A binder for this site has to deal with three kinds of chemistry at once: the exposed backbone of a β-strand, a patch of nonpolar side chains, and the arginines and lysines around them. Every polar group it covers gives up water and needs a new partner, and every side chain must fit the space available. The target is a virion protein from Takahashivirus, possibly a single domain of it, and the binder is a 65-residue miniprotein.

Target sequence: MKLSFRAIKESLLNSINTIGTIIFTNERNLYIVGSNGQKLKISDLIVVESEDELNSLTEKIQNKLYLTKDNYKIYIWNGSIFKPITDGSNSKKRETITPLKGQSSFTVPFSFNTGGSLKIYRNGVFQDLNIDYTEDQNTNSILLKTPTDDDEIFTLIID

Starting binder sequence: SGMYDVDIEKIPGGRLRVTIDDLDKNENVIRVVEFQVPASMPIMDVMDLAMDVIDGIEAIKKALQ

Structure prediction before any mutation:
């Protein structure tokens, strides 16, 4: 389980519009991207140990954010329910994998849509879709033009 | 003025792994820093520490221009 955030200067705040993105600025302001790209400034983050503790709270404060430490999920109390914000709404899916030597394909460890939403870096070098690799949505995998060698590191990103 | 992604991950032994990736405008990703802190460290302090590291990276970049 990861807690992920985008780190930017405040002046770049309007460049981040993907719903559910957590932003922490150099100025030390915390935001979450809501509907229509609105940035909700978070003045307080209430930390609890688990979802069980979260649901057991006797006082629930509207429009406050809550973090469960056991799984790094973030919720907002909307007056009626704790609505999860960071599960599939985290704007960044990023994983680093080290395939075995000689692989011509590997499974992506998260769901993706074909057509270029997935960005791939091979040993830090950006790879070109349909030149260096192809996508297979049926198997949730990629197919490499050149098989893997020893100790290669792939970084897989969806923005 | 750069853009970075930060990941805070629970790892065995009561530790957190913090990773910082530099994102340039051409979507190149460079893993700049990886470090560990105790899992008992308050999460806002971990996030602030990550930003301190990023501030240092930015200062070094400016000095090398």
């Amino acid at each position: 389980m990861k807690l992920s955030f985008r780190a930017i200067k405040e002046s770049l705040l309007n460049s981040i519009n993907t719903i559910g993105t957590i932003i922490f600025t150099n100025e030390r302001n915390l935001y979450i991207v809501g509907s229509n790209g609105q940035k909700l400034k978070i003045s307080d983050l209430i930390v609890v140990e688990s979802e069980d503790e979260l649901n057991s709270l006797t006082e629930k404060i509207q429009n406050k954010l809550y973090l469960t430490k056991d799984n790094y999920k973030i919720y907002i109390w909307n007056g009626s329910i704790f609505k999860p914000i960071t599960d599939g709404s985290n704007s960044k899916k990023r994983e680093t994998i080290t395939p075995l030597k000689g692989q011509s394909s590997f499974t992506v460890p998260f769901s993706f849509n074909t057509g270029g939403s997935l960005k791939i870096y091979r040993n830090g070098v950006f790879q070109d879709l349909n030149i260096d690799y192809t996508e297979d949505q049926n198997t949730n995998s990629i197919l490499l033009k050149t098989p893997t060698d020893d100790d290669e590191i792939f970084t897989l990103i969806i923005d | 003025s750069g853009m970075y992604d930060v990941d805070i991950e629970k790892i065995p032994g009561g530790r957190l792994r913090v990773t910082i990736d530099d994102l340039d405008k051409n979507e190149n990703v460079i893993r700049v820093v990886e470090f560990q802190v105790p899992a008992s460290m308050p999460i806002m302090d971990v996030m602030d520490l990550a930003m301190d590291v990023i501030d240092g990276i930015e200062a070094i970049k400016k000095a090398l221009q």

All structures and binding outcomes here come from computer predictions of the complex, not from measurements.

In the starting design, the binder's first strand pairs with a target strand: binder Tyr4, Val6 and Ile8 make backbone hydrogen bonds to target Ala7, Phe5 and Leu3, respectively. The binder's helix lays Ile43, Met44, Met47 and Met51 against the nonpolar patch, while its Asp48, Asp52 and Asp55 form salt bridges with target Arg28. Each new design is made from the current lead and compared with it, beginning with this one.

After I8A in the first strand and A39Q in a loop, the binder is predicted to bind more loosely. Ala8 keeps the backbone hydrogen bond to target Leu3 but loses isoleucine's packing against it, and binder Met44 loses contact with target Phe24. Residue 39 only grazes target Lys69 in either form. The missing nonpolar bulk at position 8 is the likelier cause, though the two changes are not separated. Neither is kept.

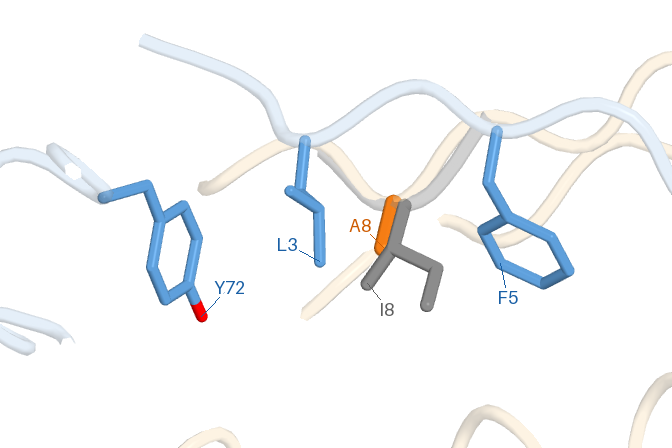
The I8A change beside target Leu3, Phe5 and Tyr72, with the old side chain in gray, the new one in orange and target residues in blue. Here and below, any dashes link polar atoms that lie close in one sampled model; some don't hold up in repeat predictions, and the text doesn't count them.

For D5P in the first strand and I43R in the helix, the takeaway is that predicted binding deteriorates sharply. No reliable complex emerges, so only the old contacts can guide us. Asp5 forms salt bridges with target Arg6 and Lys92; proline removes that charge and constrains the paired strand. Ile43 nestles against target Leu3, Leu67 and Tyr72, where arginine would bring a charge into nonpolar surroundings. Either could be responsible, and both are dropped.

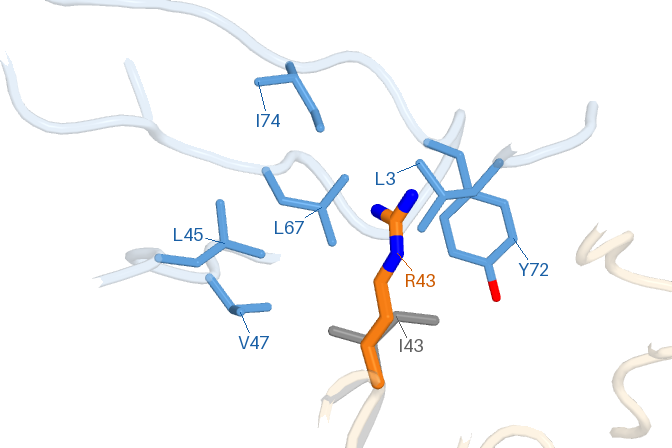
The I43R variant laid onto the earlier design's pose, among target Leu3, Leu45, Val47, Leu67 and Tyr72.

With D48N and D55E in the helix, predicted binding is stronger than for the current lead. Asn48 replaces a salt bridge to target Arg28 with a hydrogen bond. The longer Glu55 keeps its salt bridge to Arg28 but gives up the hydrogen bond to target Asn26, and binder Met3 loses contact with target Ile16. The contacts do not show an obvious gain. One possibility is that neutralizing position 48 eases repulsion among the acids crowded around one arginine, but neither change can be credited alone. This design becomes the current lead.

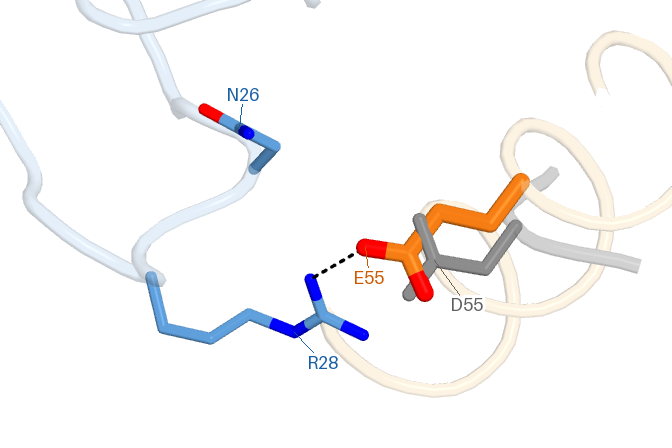
The D55E change near target Asn26 and Arg28.

After the helix changes I43L and M47K, the binder is expected to bind far more loosely, and no dependable pose is found. In the current lead, Ile43 fits against target Leu3, Leu45, Leu67 and Tyr72, and Met47 lies on target Phe5 and Phe24. Leucine preserves nonpolar character but shifts the branch point, while lysine puts a charge against aromatic rings. Burying that charge is a plausible cost, although leucine's shape may also matter. Both are discarded.

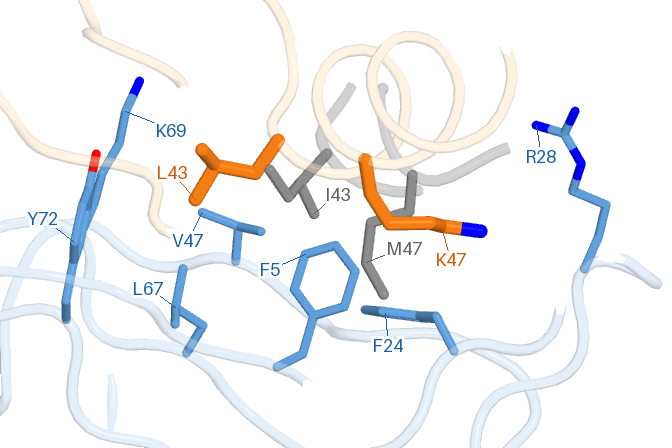
The I43L and M47K changes, with target residues including Phe5, Phe24, Leu67 and Tyr72.

The takeaway for E9Q, in the first strand, is that predicted binding holds steady. Glutamate and glutamine both rest against target Lys2, and binder Val29 picks up a contact with target Ile157. Glu9 makes no salt bridge to that lysine, which may explain why its charge is dispensable. The current lead stands.

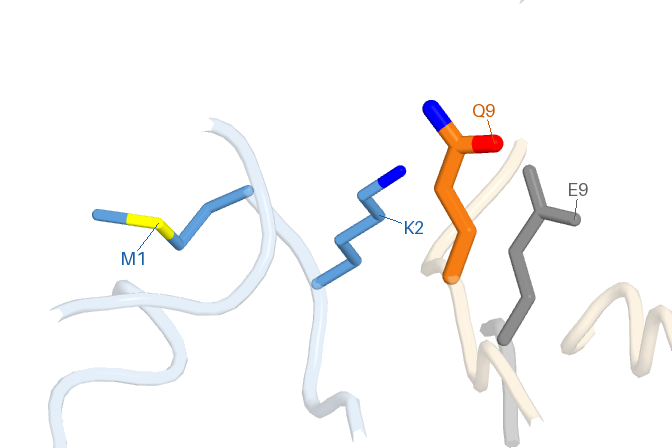
The E9Q change beside target Met1 and Lys2.

With M3Q in the first strand and M51K in the helix, modelled binding is weaker than for the current lead. Gln3 trades packing on target Ile8 for a hydrogen bond to target Arg6. Lys51 retains methionine's contacts with target Ala7, Phe24, Asn26 and Arg28 and adds a hydrogen bond to Asn26, but loses Thr25. Binder Lys10 also leaves target Tyr72. The new hydrogen bonds may not repay the lost packing and a positive charge beside Arg28. Both methionines stay.

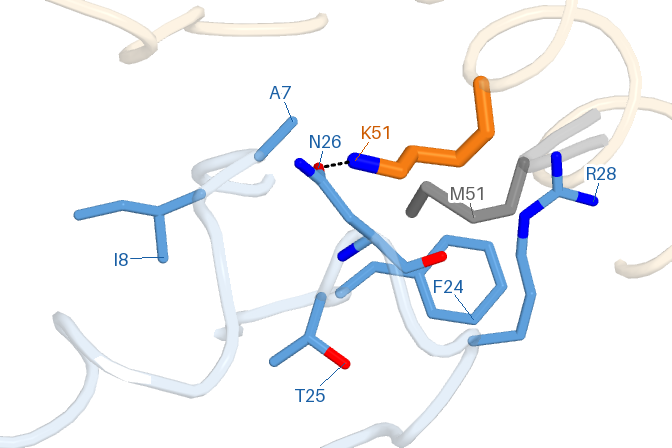
The M51K change among target Ala7, Phe24, Thr25, Asn26 and Arg28.

After N48Y in the helix, the binder is predicted to bind more loosely. Asparagine's hydrogen bond to target Arg28 gives way to a ring that packs against both Arg28 and target Phe24. In this setting, the added packing apparently does not make up for the polar contact. Asn48 is retained.

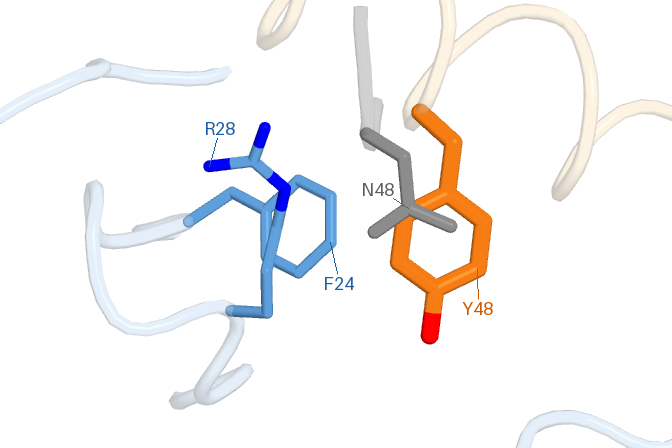
The N48Y change next to target Phe24 and Arg28.

For G2S, in the loop at the binder's N-terminus, the expected result is that binding holds steady. Glycine and serine alike only brush target Ala7, Ile8, Lys9 and Leu12, so a small hydroxyl probably has little to gain or disturb. Added contacts of binder Met3 with target Ile16 and binder Asn48 with target Phe24 bring no evident benefit. The change is not adopted.

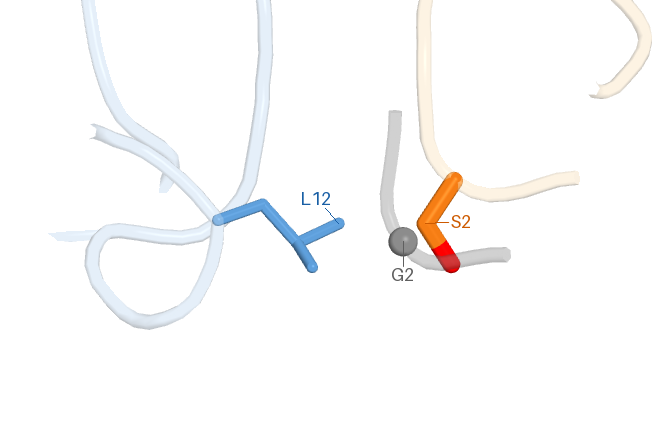
The G2S change near target Leu12.

With D7M in the first strand, predicted binding is about the same as for the current lead. Asp7 makes a salt bridge to target Lys2 and a hydrogen bond to target Ser4. Methionine forfeits both and packs on Lys2 and target Arg94, while binder Arg17 and Val32 gain contacts with target Thr96 and Gly124, respectively. These gains may offset the losses, or the polar contacts may be worth little in competition with water. Asp7 remains.

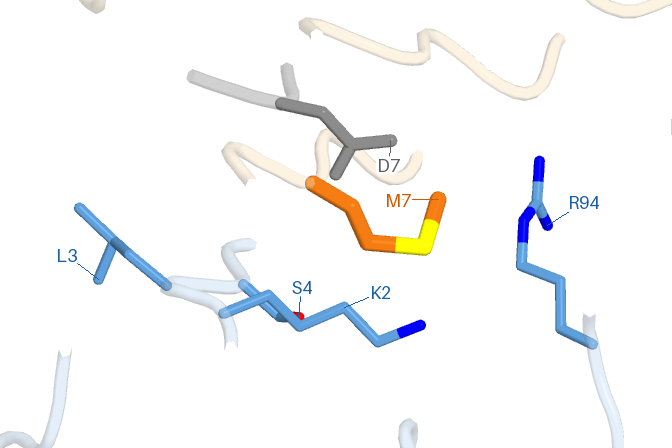
The D7M change beside target Lys2, Leu3, Ser4 and Arg94.

After K10P in the first strand, the binder is predicted to bind more tightly. Both residues pack on target Tyr72, so the contacts alone do not explain the gain. Proline restricts the backbone and offers a compact nonpolar ring in place of a flexible, charged chain. It may therefore hold this end of the strand in a shape suited to binding. This design becomes the current lead.

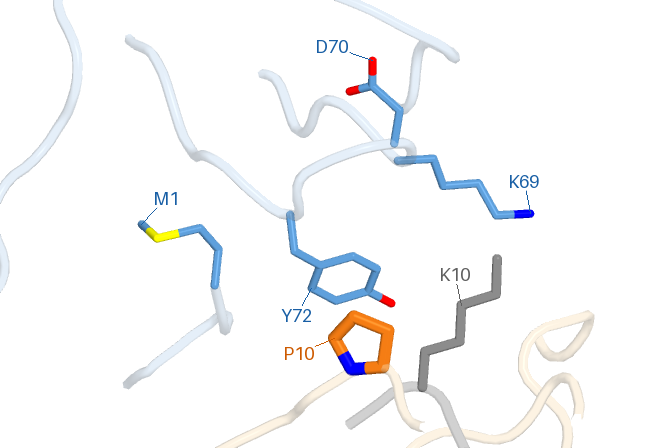
The K10P change near target Met1, Lys69, Asp70 and Tyr72.

The takeaway for M47F, in the helix, is that modelled binding holds steady. Phenylalanine keeps methionine's contacts with target Phe5 and Phe24 and also reaches target Leu3 and Leu30. The pocket seems to accommodate a larger nonpolar group without rewarding it, a reminder that more contacts need not mean a better design. Met47 stays.

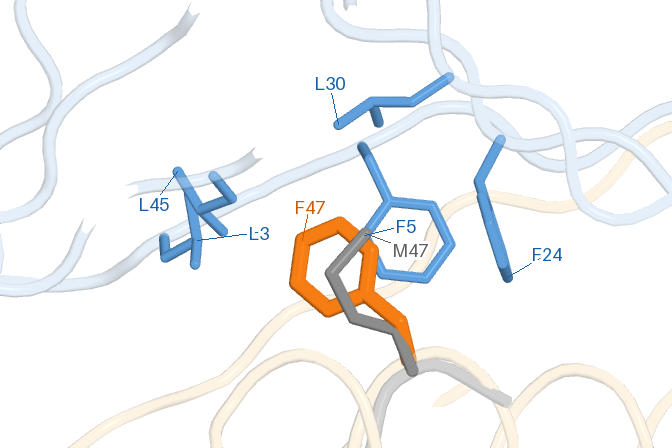
The M47F change among target Leu3, Phe5, Phe24, Leu30 and Leu45.

With I30R in the third strand and K62A in the helix, binding is expected to be about the same as for the current lead. Neither position touches the target consistently, before or after, which probably explains why such different side chains are tolerated. Neither change is carried forward.

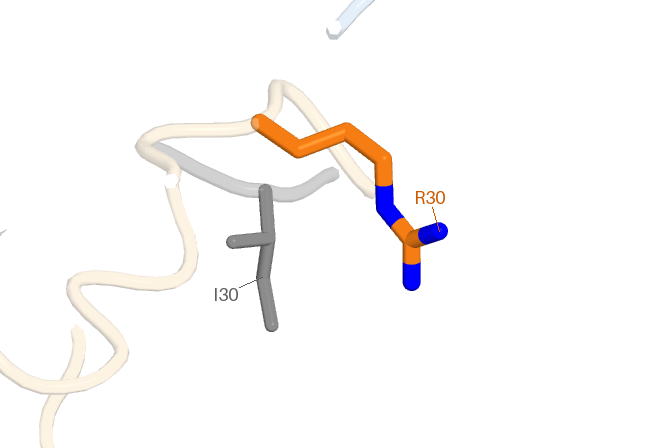
The I30R change, with the old binder laid onto the new pose and no target residue close enough to be drawn.

After N48Y and E55D in the helix, the binder is predicted to bind as before. Tyr48 again swaps the hydrogen bond to target Arg28 for packing on Arg28 and target Phe24. Asp55 keeps the salt bridge to Arg28 and recovers the hydrogen bond to target Asn26, though several contacts elsewhere lapse, including that of binder Met51 with target Thr25. Since N48Y alone lowers predicted binding, Asp55 may be compensating, but this binder also carries Pro10, so the comparison is imperfect. The current lead is unchanged.

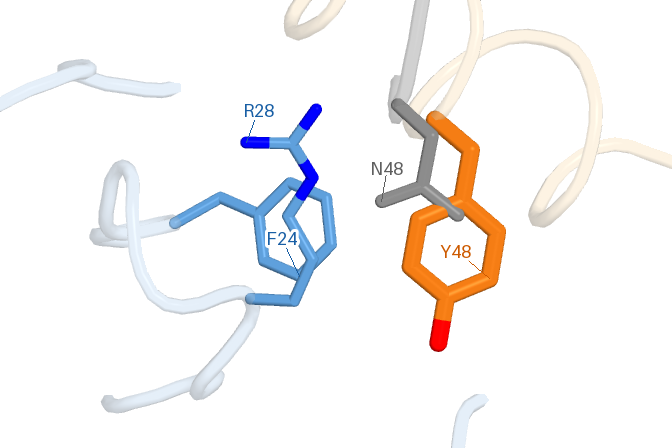
The N48Y change against target Phe24 and Arg28.

For M47V in the helix, the prediction is that binding holds steady. The smaller valine still touches target Phe5 and Phe24, and binder Met51 gains contact with Phe5 while losing target Thr25. That adjustment may help cover the vacated space. Methionine, phenylalanine and valine all serve here, suggesting that exact size matters little within this range. Met47 is retained.

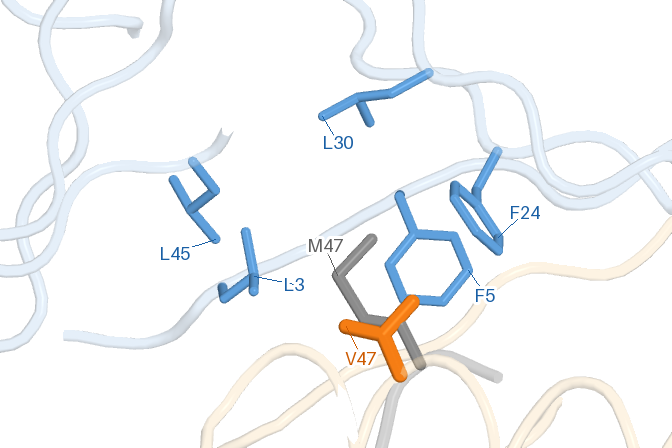
The M47V change with target Leu3, Phe5, Phe24, Leu30 and Leu45.

With P10K in the first strand and N48S in the helix, predicted binding is weaker than for the current lead. Lys10 still packs on target Tyr72, and Ser48, like asparagine, hydrogen bonds to target Arg28, although binder Met44 loses target Phe24. Because K10P helps on its own, reversing it probably accounts for at least part of the decline; serine's share is unknown. Pro10 and Asn48 stay.

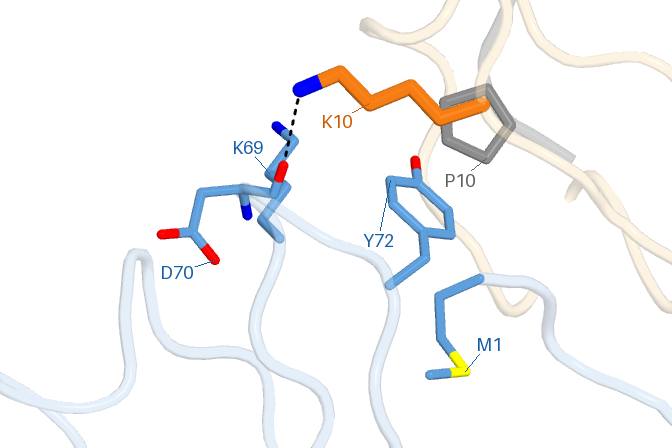
The P10K change near target Met1, Lys69, Asp70 and Tyr72.

After M47N in the helix, the binder is expected to bind far more loosely, with no trustworthy complex to inspect. Methionine's partners, target Phe5 and Phe24, offer an amide little to replace its hydrogen bonds with water. Smaller size is an unlikely explanation, since valine is tolerated. This single change points to polarity as the problem and fits the earlier result for the design containing Lys47. It is rejected.

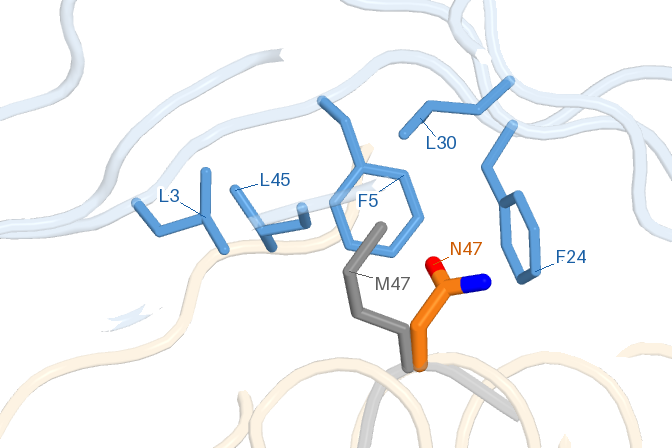
The M47N variant laid onto the earlier design's pose, among target Leu3, Phe5, Phe24, Leu30 and Leu45.

The takeaway for I8Y, in the first strand, is that predicted binding deteriorates severely. Tyrosine keeps the backbone hydrogen bond and packing with target Leu3 and even reaches target Phe5. However, binder Ile43 loses target Leu45, and binder Met44 loses target Phe24, as though the bulky ring were prying the helix from its patch. Together with the design containing Ala8, this suggests a space suited to a medium-sized nonpolar side chain. Ile8 stays.

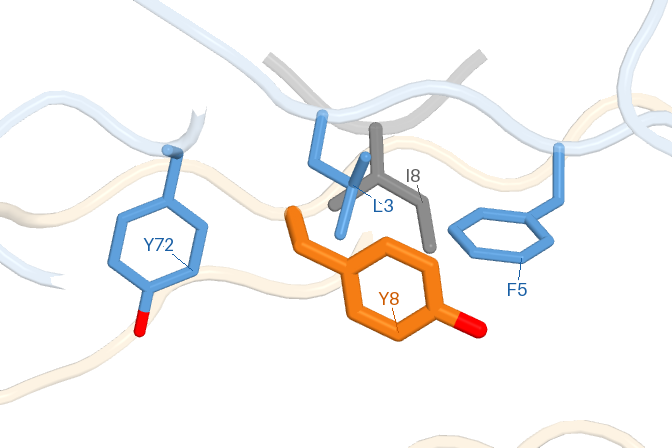
The I8Y change beside target Leu3, Phe5 and Tyr72.

With V6D in the first strand and I43L in the helix, predicted binding is much weaker than for the current lead, and no convincing pose appears. Val6 both pairs with the backbone of target Phe5 and packs against that residue. Aspartate would put a charge there and is a poor strand former. Yet Leu43, replacing isoleucine against target Leu3, Leu45, Leu67 and Tyr72, now appears in two designs that fare very poorly. It is never tested alone, so it can be neither blamed nor cleared. Both changes are dropped.

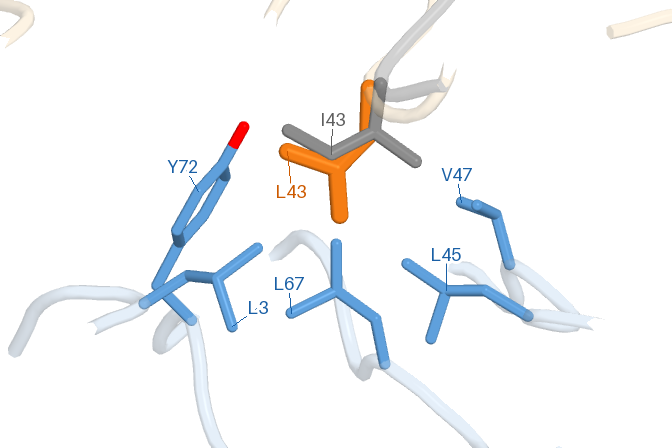
The I43L variant laid onto the earlier design's pose, among target Leu3, Leu45, Val47, Leu67 and Tyr72.

After R31N and V32T in the third strand, the binder is expected to bind as before. Position 31 has no lasting target contact in either form, and Thr32 loses only valine's glancing touch on target Arg94. The salt bridge from binder Asp5 to target Lys92 also disappears without evident cost. These positions seem peripheral, and the changes are not kept.

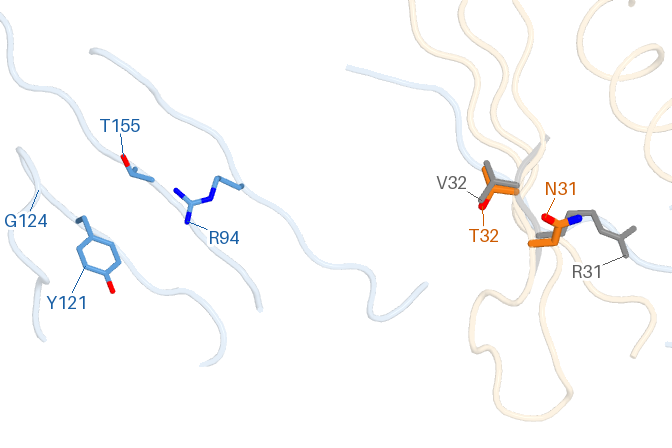
The V32T and R31N changes, with target Arg94, Tyr121, Gly124 and Thr155.

The best design overall carries K10P, D48N and D55E, and it is predicted to bind far better than the starting design, with a confidently modelled interface.

Final binder sequence: SGMYDVDIEPIPGGRLRVTIDDLDKNENVIRVVEFQVPASMPIMDVMNLAMDVIEGIEAIKKALQ

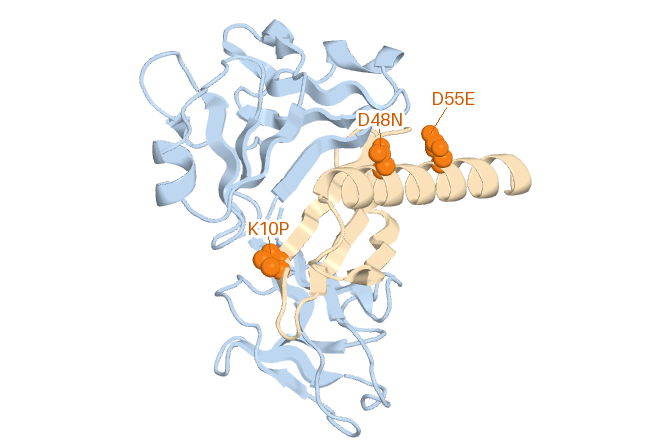
The whole final complex, with the target in pale blue, the binder in pale orange and the side chains that differ from the start as orange spheres.

For this target, the predictions favor a paired strand backed by a closely fitting nonpolar core. Binder positions 4, 6 and 8 supply the backbone hydrogen bonds, with valine at 6 against target Phe5, isoleucine at 8 against target Leu3, and proline at 10 against target Tyr72. On the helix, position 47 needs a nonpolar side chain facing target Phe5 and Phe24, but methionine, valine and phenylalanine all suffice. Ile43, Met44 and Met51 complete the packing and are sensible to keep, although none is changed in isolation. Around target Arg28, the favored combination is neutral Asn48 with acidic Asp52 and Glu55.

The predictions argue most clearly against a polar side chain at binder position 47 and a bulky ring at 8, and less directly against shrinking position 8 or placing charges at 6, 43 or 51. Positions 2, 7, 9, 30, 31, 32 and 62 tolerate the changes tried, but offer no predicted gain.